Biochemist: The target is an Ecp2 effector domain-containing protein from the fungus Ophiocordyceps, possibly just one domain of it. Its sequence is: MRPFFVLICSLVLAEGRILRPKSYSRFFPTKQTRANITDTAQMEKRDYNTAHCSGPDPASIKVIREGINYLSSLGGPPFLPQGPGSCSRVSCSWNSAIWLCNDNPSTLLISNWPDVARSAQRIVDACSELKTDGGRVKGYSIEPGGWRVVIGHTVC

The starting design, a 64-residue minibinder, is: QQQQNQLPPGYRVYGIEQAKDDDGKPVIIYKAYPRTLPKEEYTEKNAAPFVWDPKTKRFVRVEQ

Predicted complex (target, then binder):
Amino acid sequence: MRPFFVLICSLVLAEGRILRPKSYSRFFPTKQTRANITDTAQMEKRDYNTAHCSGPDPASIKVIREGINYLSSLGGPPFLPQGPGSCSRVSCSWNSAIWLCNDNPSTLLISNWPDVARSAQRIVDACSELKTDGGRVKGYSIEPGGWRVVIGHTVC
Amino acid sequence: QQQQNQLPPGYRVYGIEQAKDDDGKPVIIYKAYPRTLPKEEYTEKNAAPFVWDPKTKRFVRVEQ
């Protein structure tokens, strides 16, 4: 047994505290106020690789940059569960979070985590109010493969 | 060389979440069920947790 696996067993215990509805979308359209159908139709309007700076509550730029660095360090490809509208919170610290969402009806394999981090960086680059660590940022970025990254404030 | 892009054959990913490894560093847990398992049996007890092993470049099941 590798020591790494012992902590993974502890991670399984942490898994037991995350209900699937809460784990996926407390921030995202759990109420479907934006209607995923409308967002899906707009995705087909060639909004790819464009950051959109809308969202309910902004996050700290400093914390989001730390989250981007974390995502850039991850090994293995992201492997997303079936969508549409399945969102996973992949970084959350100090009430600032990054979500990774699958907009496809099937499961989705993304090439690597650095691609996710670059998508998050695009939001920071386009949507930051002050471009400094004291600034705030919110938004999302839609990717050609039918996935998106979302940045915003949430409790964690 | 095994296809590096997929969990072990016969599994379906149902969720991912951030957790911590032995050094306190963040790691992503992939939660999966056998593809033969009916959705009615998708419970936390039946979920198989996987992580990426950078040494072998494969997803490995973690102990529960």
């Amino acid at each position: 047994m590798r020591p790494f696996f012992v902590l993974i067993c502890s991670l399984v215990l942490a898994e037991g505290r995350i209900l699937r509805p809460k784990s996926y979308s407390r921030f995202f359209p759990t109420k479907q106020t934006r209607a995923n159908i409308t967002d899906t139709a707009q995705m087909e309007k060639r909004d790819y690789n464009t950051a959109h700076c809308s969202g309910p509550d902004p996050a700290s730029i400093k914390v989001i940059r730390e989250g981007i660095n974390y995502l850039s360090s991850l090994g293995g490809p992201p492997f997303l569960p079936q969508g549409p509208g399945s969102c996973s919170r992949v970084s959350c610290s100090w009430n600032s979070a990054i979500w990774l969402c699958n907009d496809n009806p099937s499961t989705l394999l993304i090439s690597n985590w650095p691609d996710v981090a670059r998508s998050a960086q695009r939001i920071v680059d386009a949507c930051s109010e002050l471009k400094t660590d004291g600034g705030r940022v919110k938004g999302y970025s839609i990717e050609p493969g039918g996935w998106r990254v979302v940045i915003g404030h949430t409790v964690c | 060389q095994q296809q590096q892009n997929q969990l072990p054959p016969g599994y379906r990913v149902y969720g991912i979440e951030q957790a911590k490894d032995d050094d306190g560093k963040p790691v992503i847990i992939y939660k999966a069920y056998p593809r033969t398992l009916p959705k009615e049996e998708y419970t936390e007890k039946n979920a198989a947790p996987f992580v990426w092993d950078p040494k072998t470049k494969r997803f490995v099941r973690v102990e529960q």

What is the site like?

Structural biologist: The starting binder lays its strands against the target's G75 to F79 loop and neighbouring residues, including Y70, L74, V90 and W113. All structures and binding outcomes here are computed, with no measurement behind them. Each step is compared with the template, the best design so far, and replacements are always in the binder.

Biochemist: Take V13T with K20R, both in the first strand. V13 packs against target F79, while K20 has no stable partner. Would you estimate that the pair improves, impairs or maintains binding?

Structural biologist: It is predicted to impair it. The binder shifts, T13 still meets F79, and R20 hydrogen-bonds to the target's C92 backbone, but binder F59 leaves target P77. Neither replacement can be blamed alone.

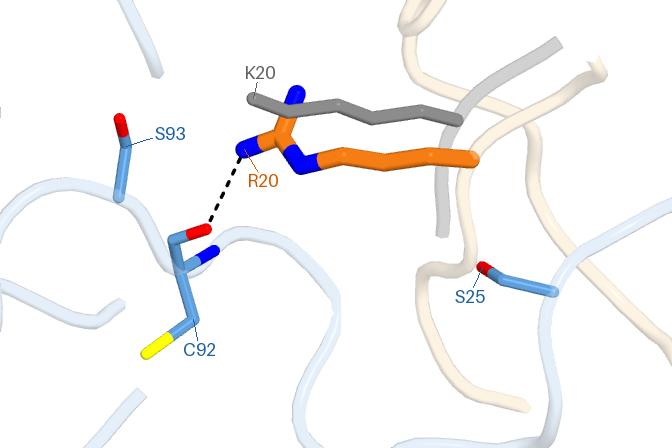
K20R near target S25, C92 and S93, with the old side chain gray, the new one orange and target residues blue. Here and below, any dashes link polar atoms that lie close in one sampled model; the text counts only contacts that most of the models share.

Biochemist: G15, in the same strand, only grazes target P81. How does G15L fare against the template?

Structural biologist: Worse, in the prediction. Leucine also just grazes P81, and the binder moves. The contacts offer no clear explanation.

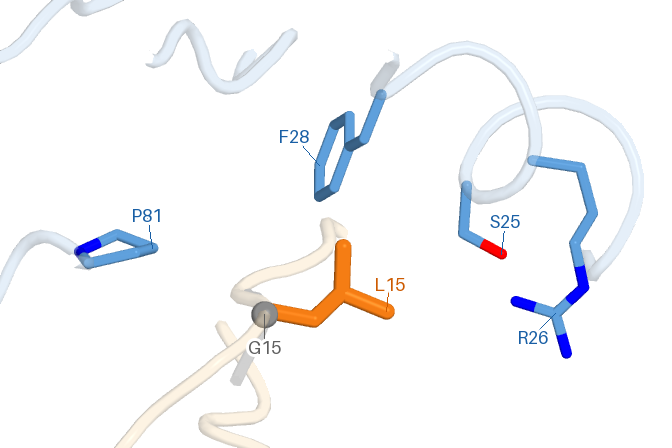
G15L with target S25, R26, F28 and P81.

Biochemist: W52, in the third strand, lies against target G75 and G76. Is complex formation favoured or disfavoured by W52K?

Structural biologist: Strongly disfavoured, with no reliable binding mode predicted. Glycines leave backbone exposed for a flat ring to cover, which a flexible, charged lysine probably cannot do.

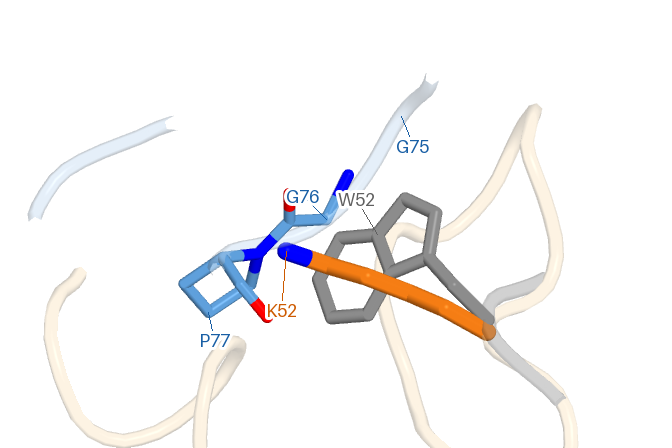
W52K with target G75, G76 and P77.

Biochemist: Y14, in the first strand, brushes target P81. What is your estimate for Y14K?

Structural biologist: It likely maintains predicted binding, so the template stays. The binder shifts, but lysine brushes P81 too, suggesting the ring contributes little.

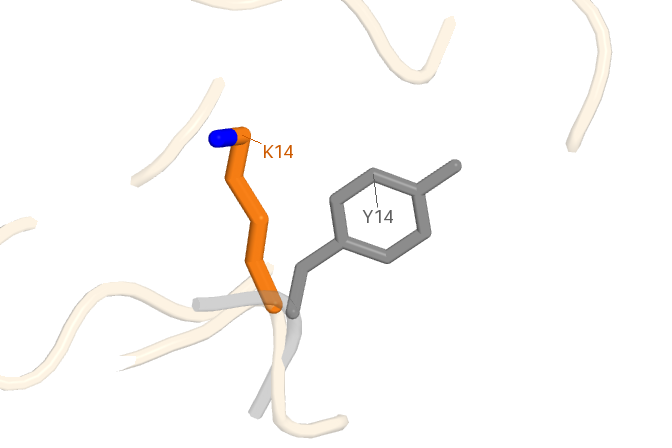
Y14K, with no target residue near enough to draw.

Biochemist: K20 has no lasting contact, and F59, in the fourth strand, rests on target P77. How does K20E with F59M fare?

Structural biologist: It is predicted to fare worse, and cannot be placed with confidence. Losing an aromatic ring against proline could matter, but the two effects are inseparable here.

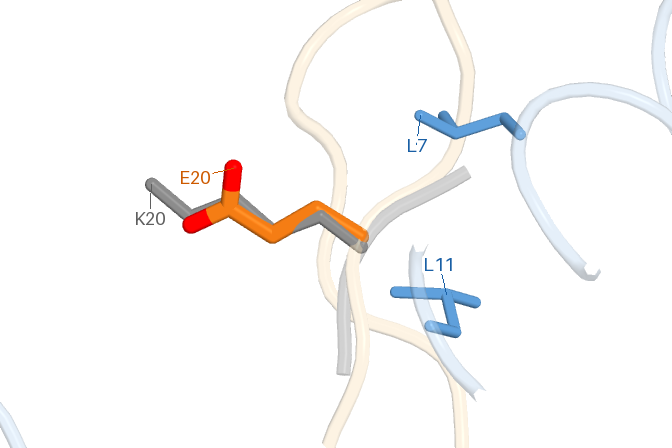
K20E with target L7 and L11.

Biochemist: Y30, in the second strand, packs against target P78 and F79 and hydrogen-bonds to W113 and the P77 backbone. Does Y30L favour the complex?

Structural biologist: It heavily disfavours it in the model, leaving no trustworthy placement. Leucine lacks both the ring and the hydroxyl, so it presumably cannot reproduce that fit.

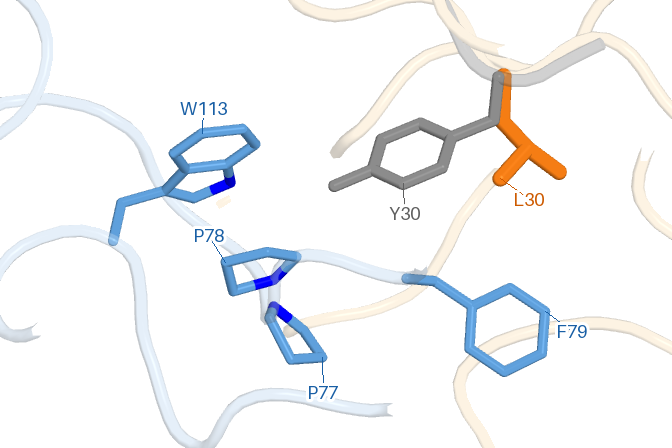
Y30L with target P77, P78, F79 and W113.

Biochemist: L7, in the opening loop, contacts target F79. Does L7F improve, impair or maintain binding?

Structural biologist: It is predicted to improve it, and becomes the template. F7 keeps that partner, and pairing two aromatic rings plausibly gives better packing. The gain comes despite a shift that costs binder Y30 its hydrogen bonds and F59 its contact with target P77.

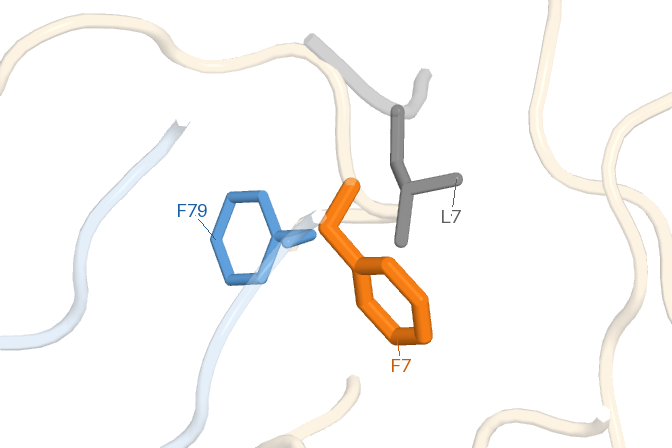
L7F beside target F79.

Biochemist: K20 now lightly touches target S23. How does K20G compare?

Structural biologist: It comes out worse in the prediction. Glycine holds no contact, and the binder moves. Its flexibility may loosen the strand.

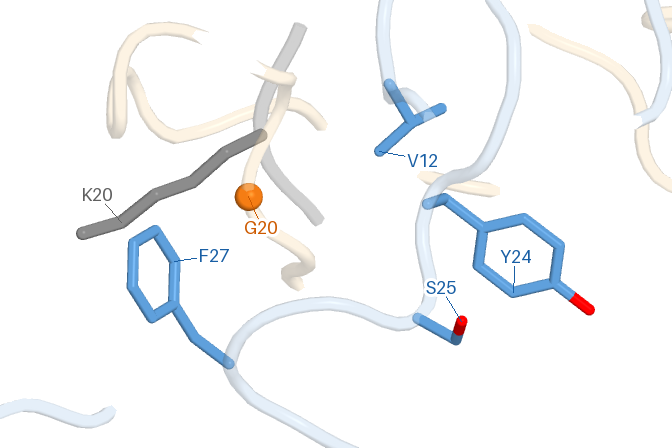
K20G with target V12, Y24, S25 and F27.

Biochemist: Next along the strand, D21 skims target S23 and Y24. Is the complex favoured by D21N?

Structural biologist: Neither favoured nor disfavoured, by prediction, so we keep aspartate. N21 finds no steady partner in the shifted complex. The charge seems dispensable in this template.

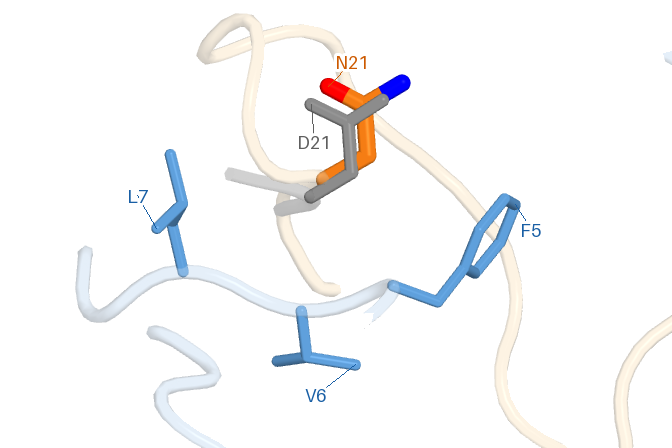
D21N with target F5, V6 and L7.

Biochemist: I16, in the first strand, packs against target S88 and V90, while loop residue D22 touches S23 and hydrogen-bonds to its backbone. Your estimate for I16E with D22F?

Structural biologist: Predicted binding is severely impaired, and no convincing arrangement emerges. Burying a charge against V90 could be costly, as could losing aspartate's hydrogen bonding.

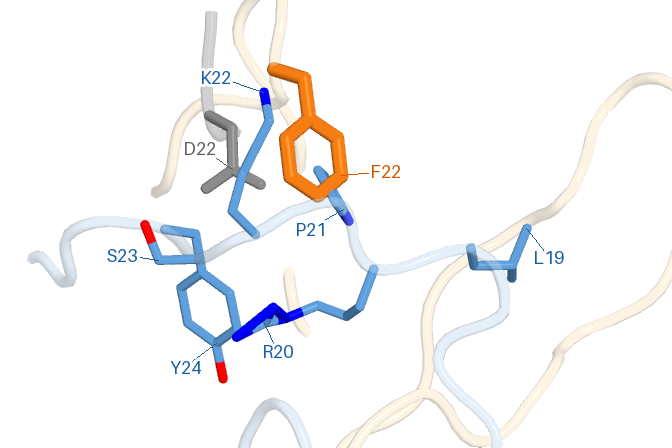
D22F with target residues L19 to Y24.

Biochemist: With I16 still on target S88 and V90, and K20 grazing S23, how does I16L with K20P fare?

Structural biologist: Far better in the prediction, making it the template. L16 keeps both partners and adds target L80 and W113, while binder Y30 hydrogen-bonds to the F79 backbone. P20 has no steady contact. Leucine's branching may suit this hydrophobic patch, though proline could help by stiffening the chain.

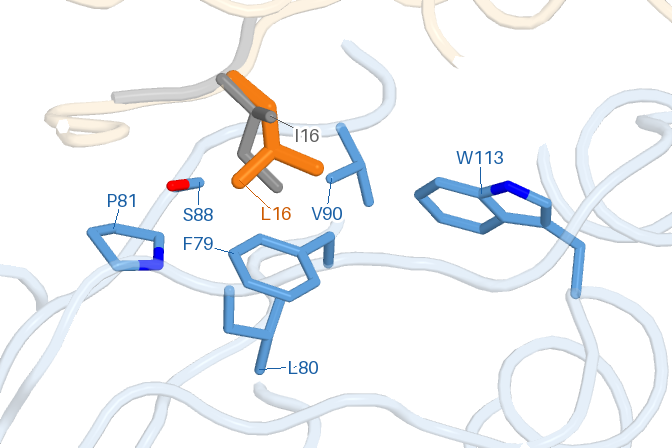
I16L among target F79, L80, P81, S88, V90 and W113.

Biochemist: Q18, in the first strand, lies against target Y70 and S91 and hydrogen-bonds to the C92 backbone. Is the complex favoured or disfavoured by Q18G?

Structural biologist: Disfavoured, the model says. The binder shifts, and G18 makes only a backbone hydrogen bond with target R89. That apparently cannot replace glutamine's reach and amide.

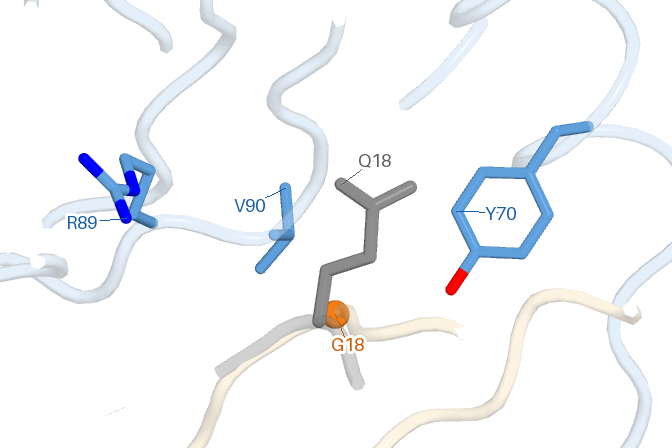
Q18G with target Y70, R89 and V90.

Biochemist: F7 meets target F79, and L16 contacts L80, S88, V90 and W113. What would you estimate for F7L with L16A?

Structural biologist: A large loss of predicted binding. L7 still reaches F79, but A16 has just a backbone hydrogen bond to S88. Binder E17 gains a salt bridge with target R89, which probably cannot offset shrinking both hydrophobic side chains.

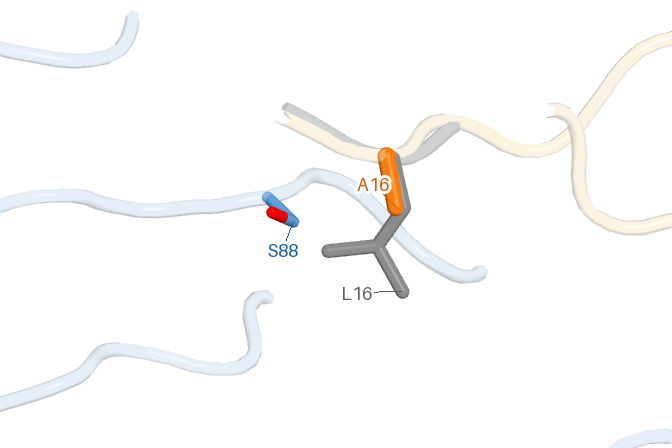
L16A beside target S88.

Biochemist: Y14 still makes only glancing contact with target P81. How does Y14H fare?

Structural biologist: About equally in the prediction, so tyrosine stays. Histidine's contact is just as slight. As with lysine, the position looks tolerant.

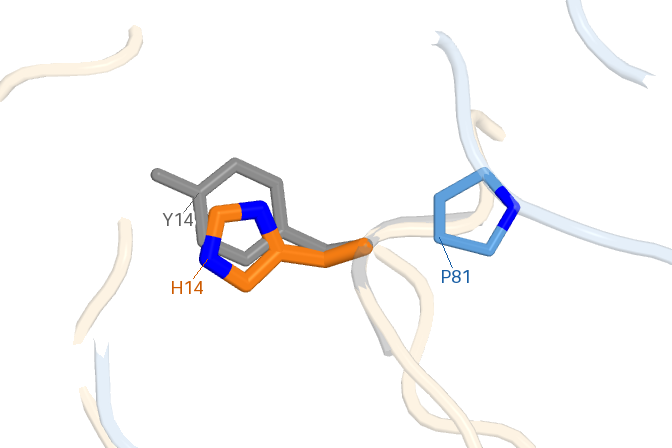
Y14H beside target P81.

Biochemist: Q4, in the opening loop, has no regular partner, while Y30 packs against target F79 and hydrogen-bonds to its backbone. Does Q4S with Y30V favour the complex?

Structural biologist: It is computed to disfavour it strongly. Both new residues touch F79, but the hydrogen bond goes, and the shift takes binder Q18 off target S91 and C92. Given Y30L, I suspect the missing tyrosine, though Q4S is not tested alone.

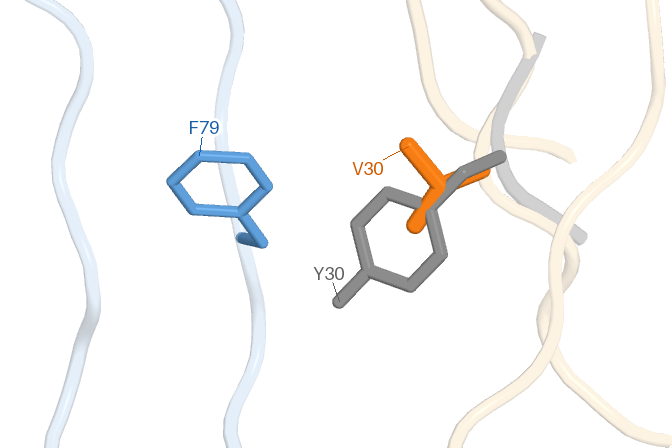
Y30V beside target F79.

Biochemist: P20 has no persistent target contact. Does P20E improve, impair or maintain binding?

Structural biologist: It is expected to improve it, and is carried forward. The binder resettles with new backbone hydrogen bonds from E20 to target R20, Q18 to target K22, and A19 to target Y70, while Y30 loses its own bond. Glutamate restores the backbone NH that proline lacks, which may help the strands pair. Its earlier showing alongside F59M was in a different template.

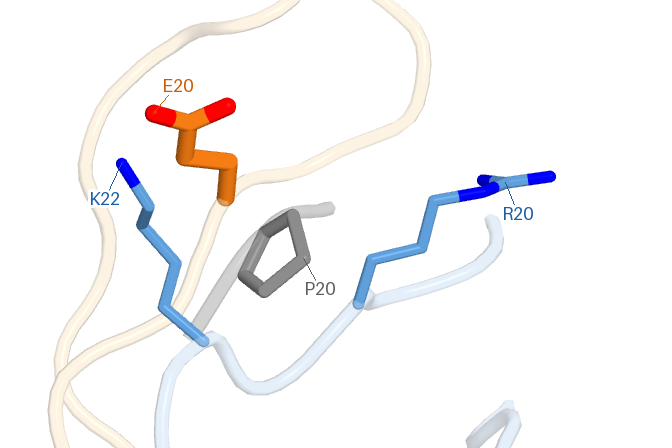
P20E with target R20 and K22.

Biochemist: So A19 now hydrogen-bonds through its backbone to target Y70. How does A19M fare?

Structural biologist: Far worse, as modelled. Methionine packs against target L11, L19, R20 and P21, but the Y70 bond disappears, as does binder Q18's bond with target K22. The bulk probably disturbs the close backbone fit.

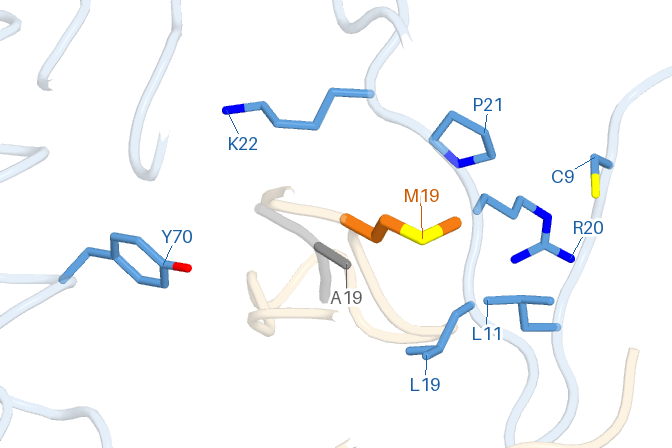
A19M with target L11, L19, R20, P21, K22 and Y70.

Biochemist: Starting again from A19 bonded to target Y70, is the complex favoured by A19V?

Structural biologist: It is predicted to be disfavoured. Valine holds no contact, the binder shifts, and the same two bonds vanish. Even modest extra bulk seems unwelcome.

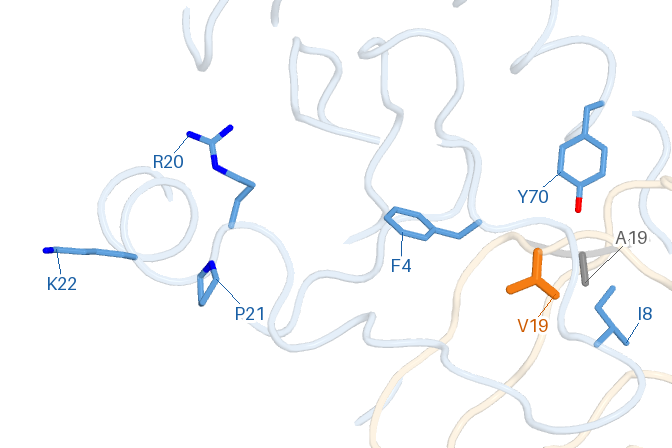
A19V with target R20, P21, K22 and Y70.

Biochemist: P49, in the third strand, packs against target L11. Your estimate for P49A?

Structural biologist: Predicted binding is maintained, and the template is unchanged. Alanine hardly reaches L11, so that contact appears to matter little.

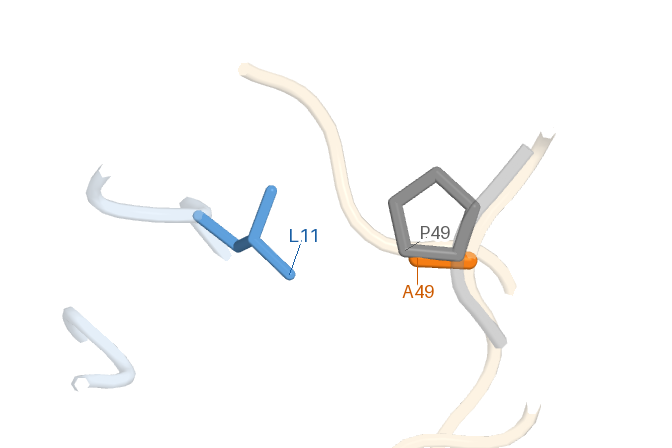
P49A beside target L11.

Biochemist: Which design is best overall?

Structural biologist: The one carrying L7F, I16L and glutamate in place of K20. Its interface is confidently modelled, and its predicted binding is far better than the starting design's. Its sequence is: QQQQNQFPPGYRVYGLEQAEDDDGKPVIIYKAYPRTLPKEEYTEKNAAPFVWDPKTKRFVRVEQ

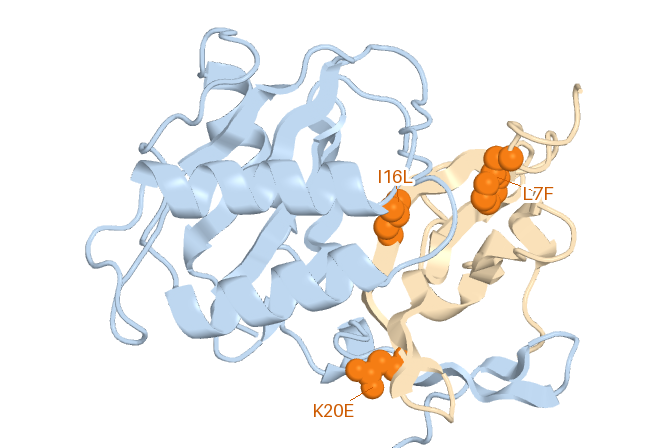
The whole final complex, with the target pale blue, the binder pale orange and side chains that differ from the start as orange spheres.

Biochemist: What does this target want from a binder?

Structural biologist: The predictions favour aromatic side chains along the target's glycine- and proline-rich loop: binder F7 and Y30 against F79, and W52 over G75 to P77. They favour leucine at binder position 16, in the patch formed by target L80, V90 and W113, although that gain is never separated from K20P.

Further along that strand, they favour glutamine at 18 to reach the target's C92 backbone, a small alanine at 19 beside target Y70, and glutamate at 20, whose backbone pairs with target R20. Binder positions 14, 21 and 49 tolerate the replacements tried.

They argue against losing the aromatic rings, putting glycine at 18 or 20, and adding bulk at 15 or 19. Charged or tiny residues at 16 also look risky, though both come only in paired replacements. Extra contacts are no guarantee of better predicted binding when they come at the expense of the backbone fit.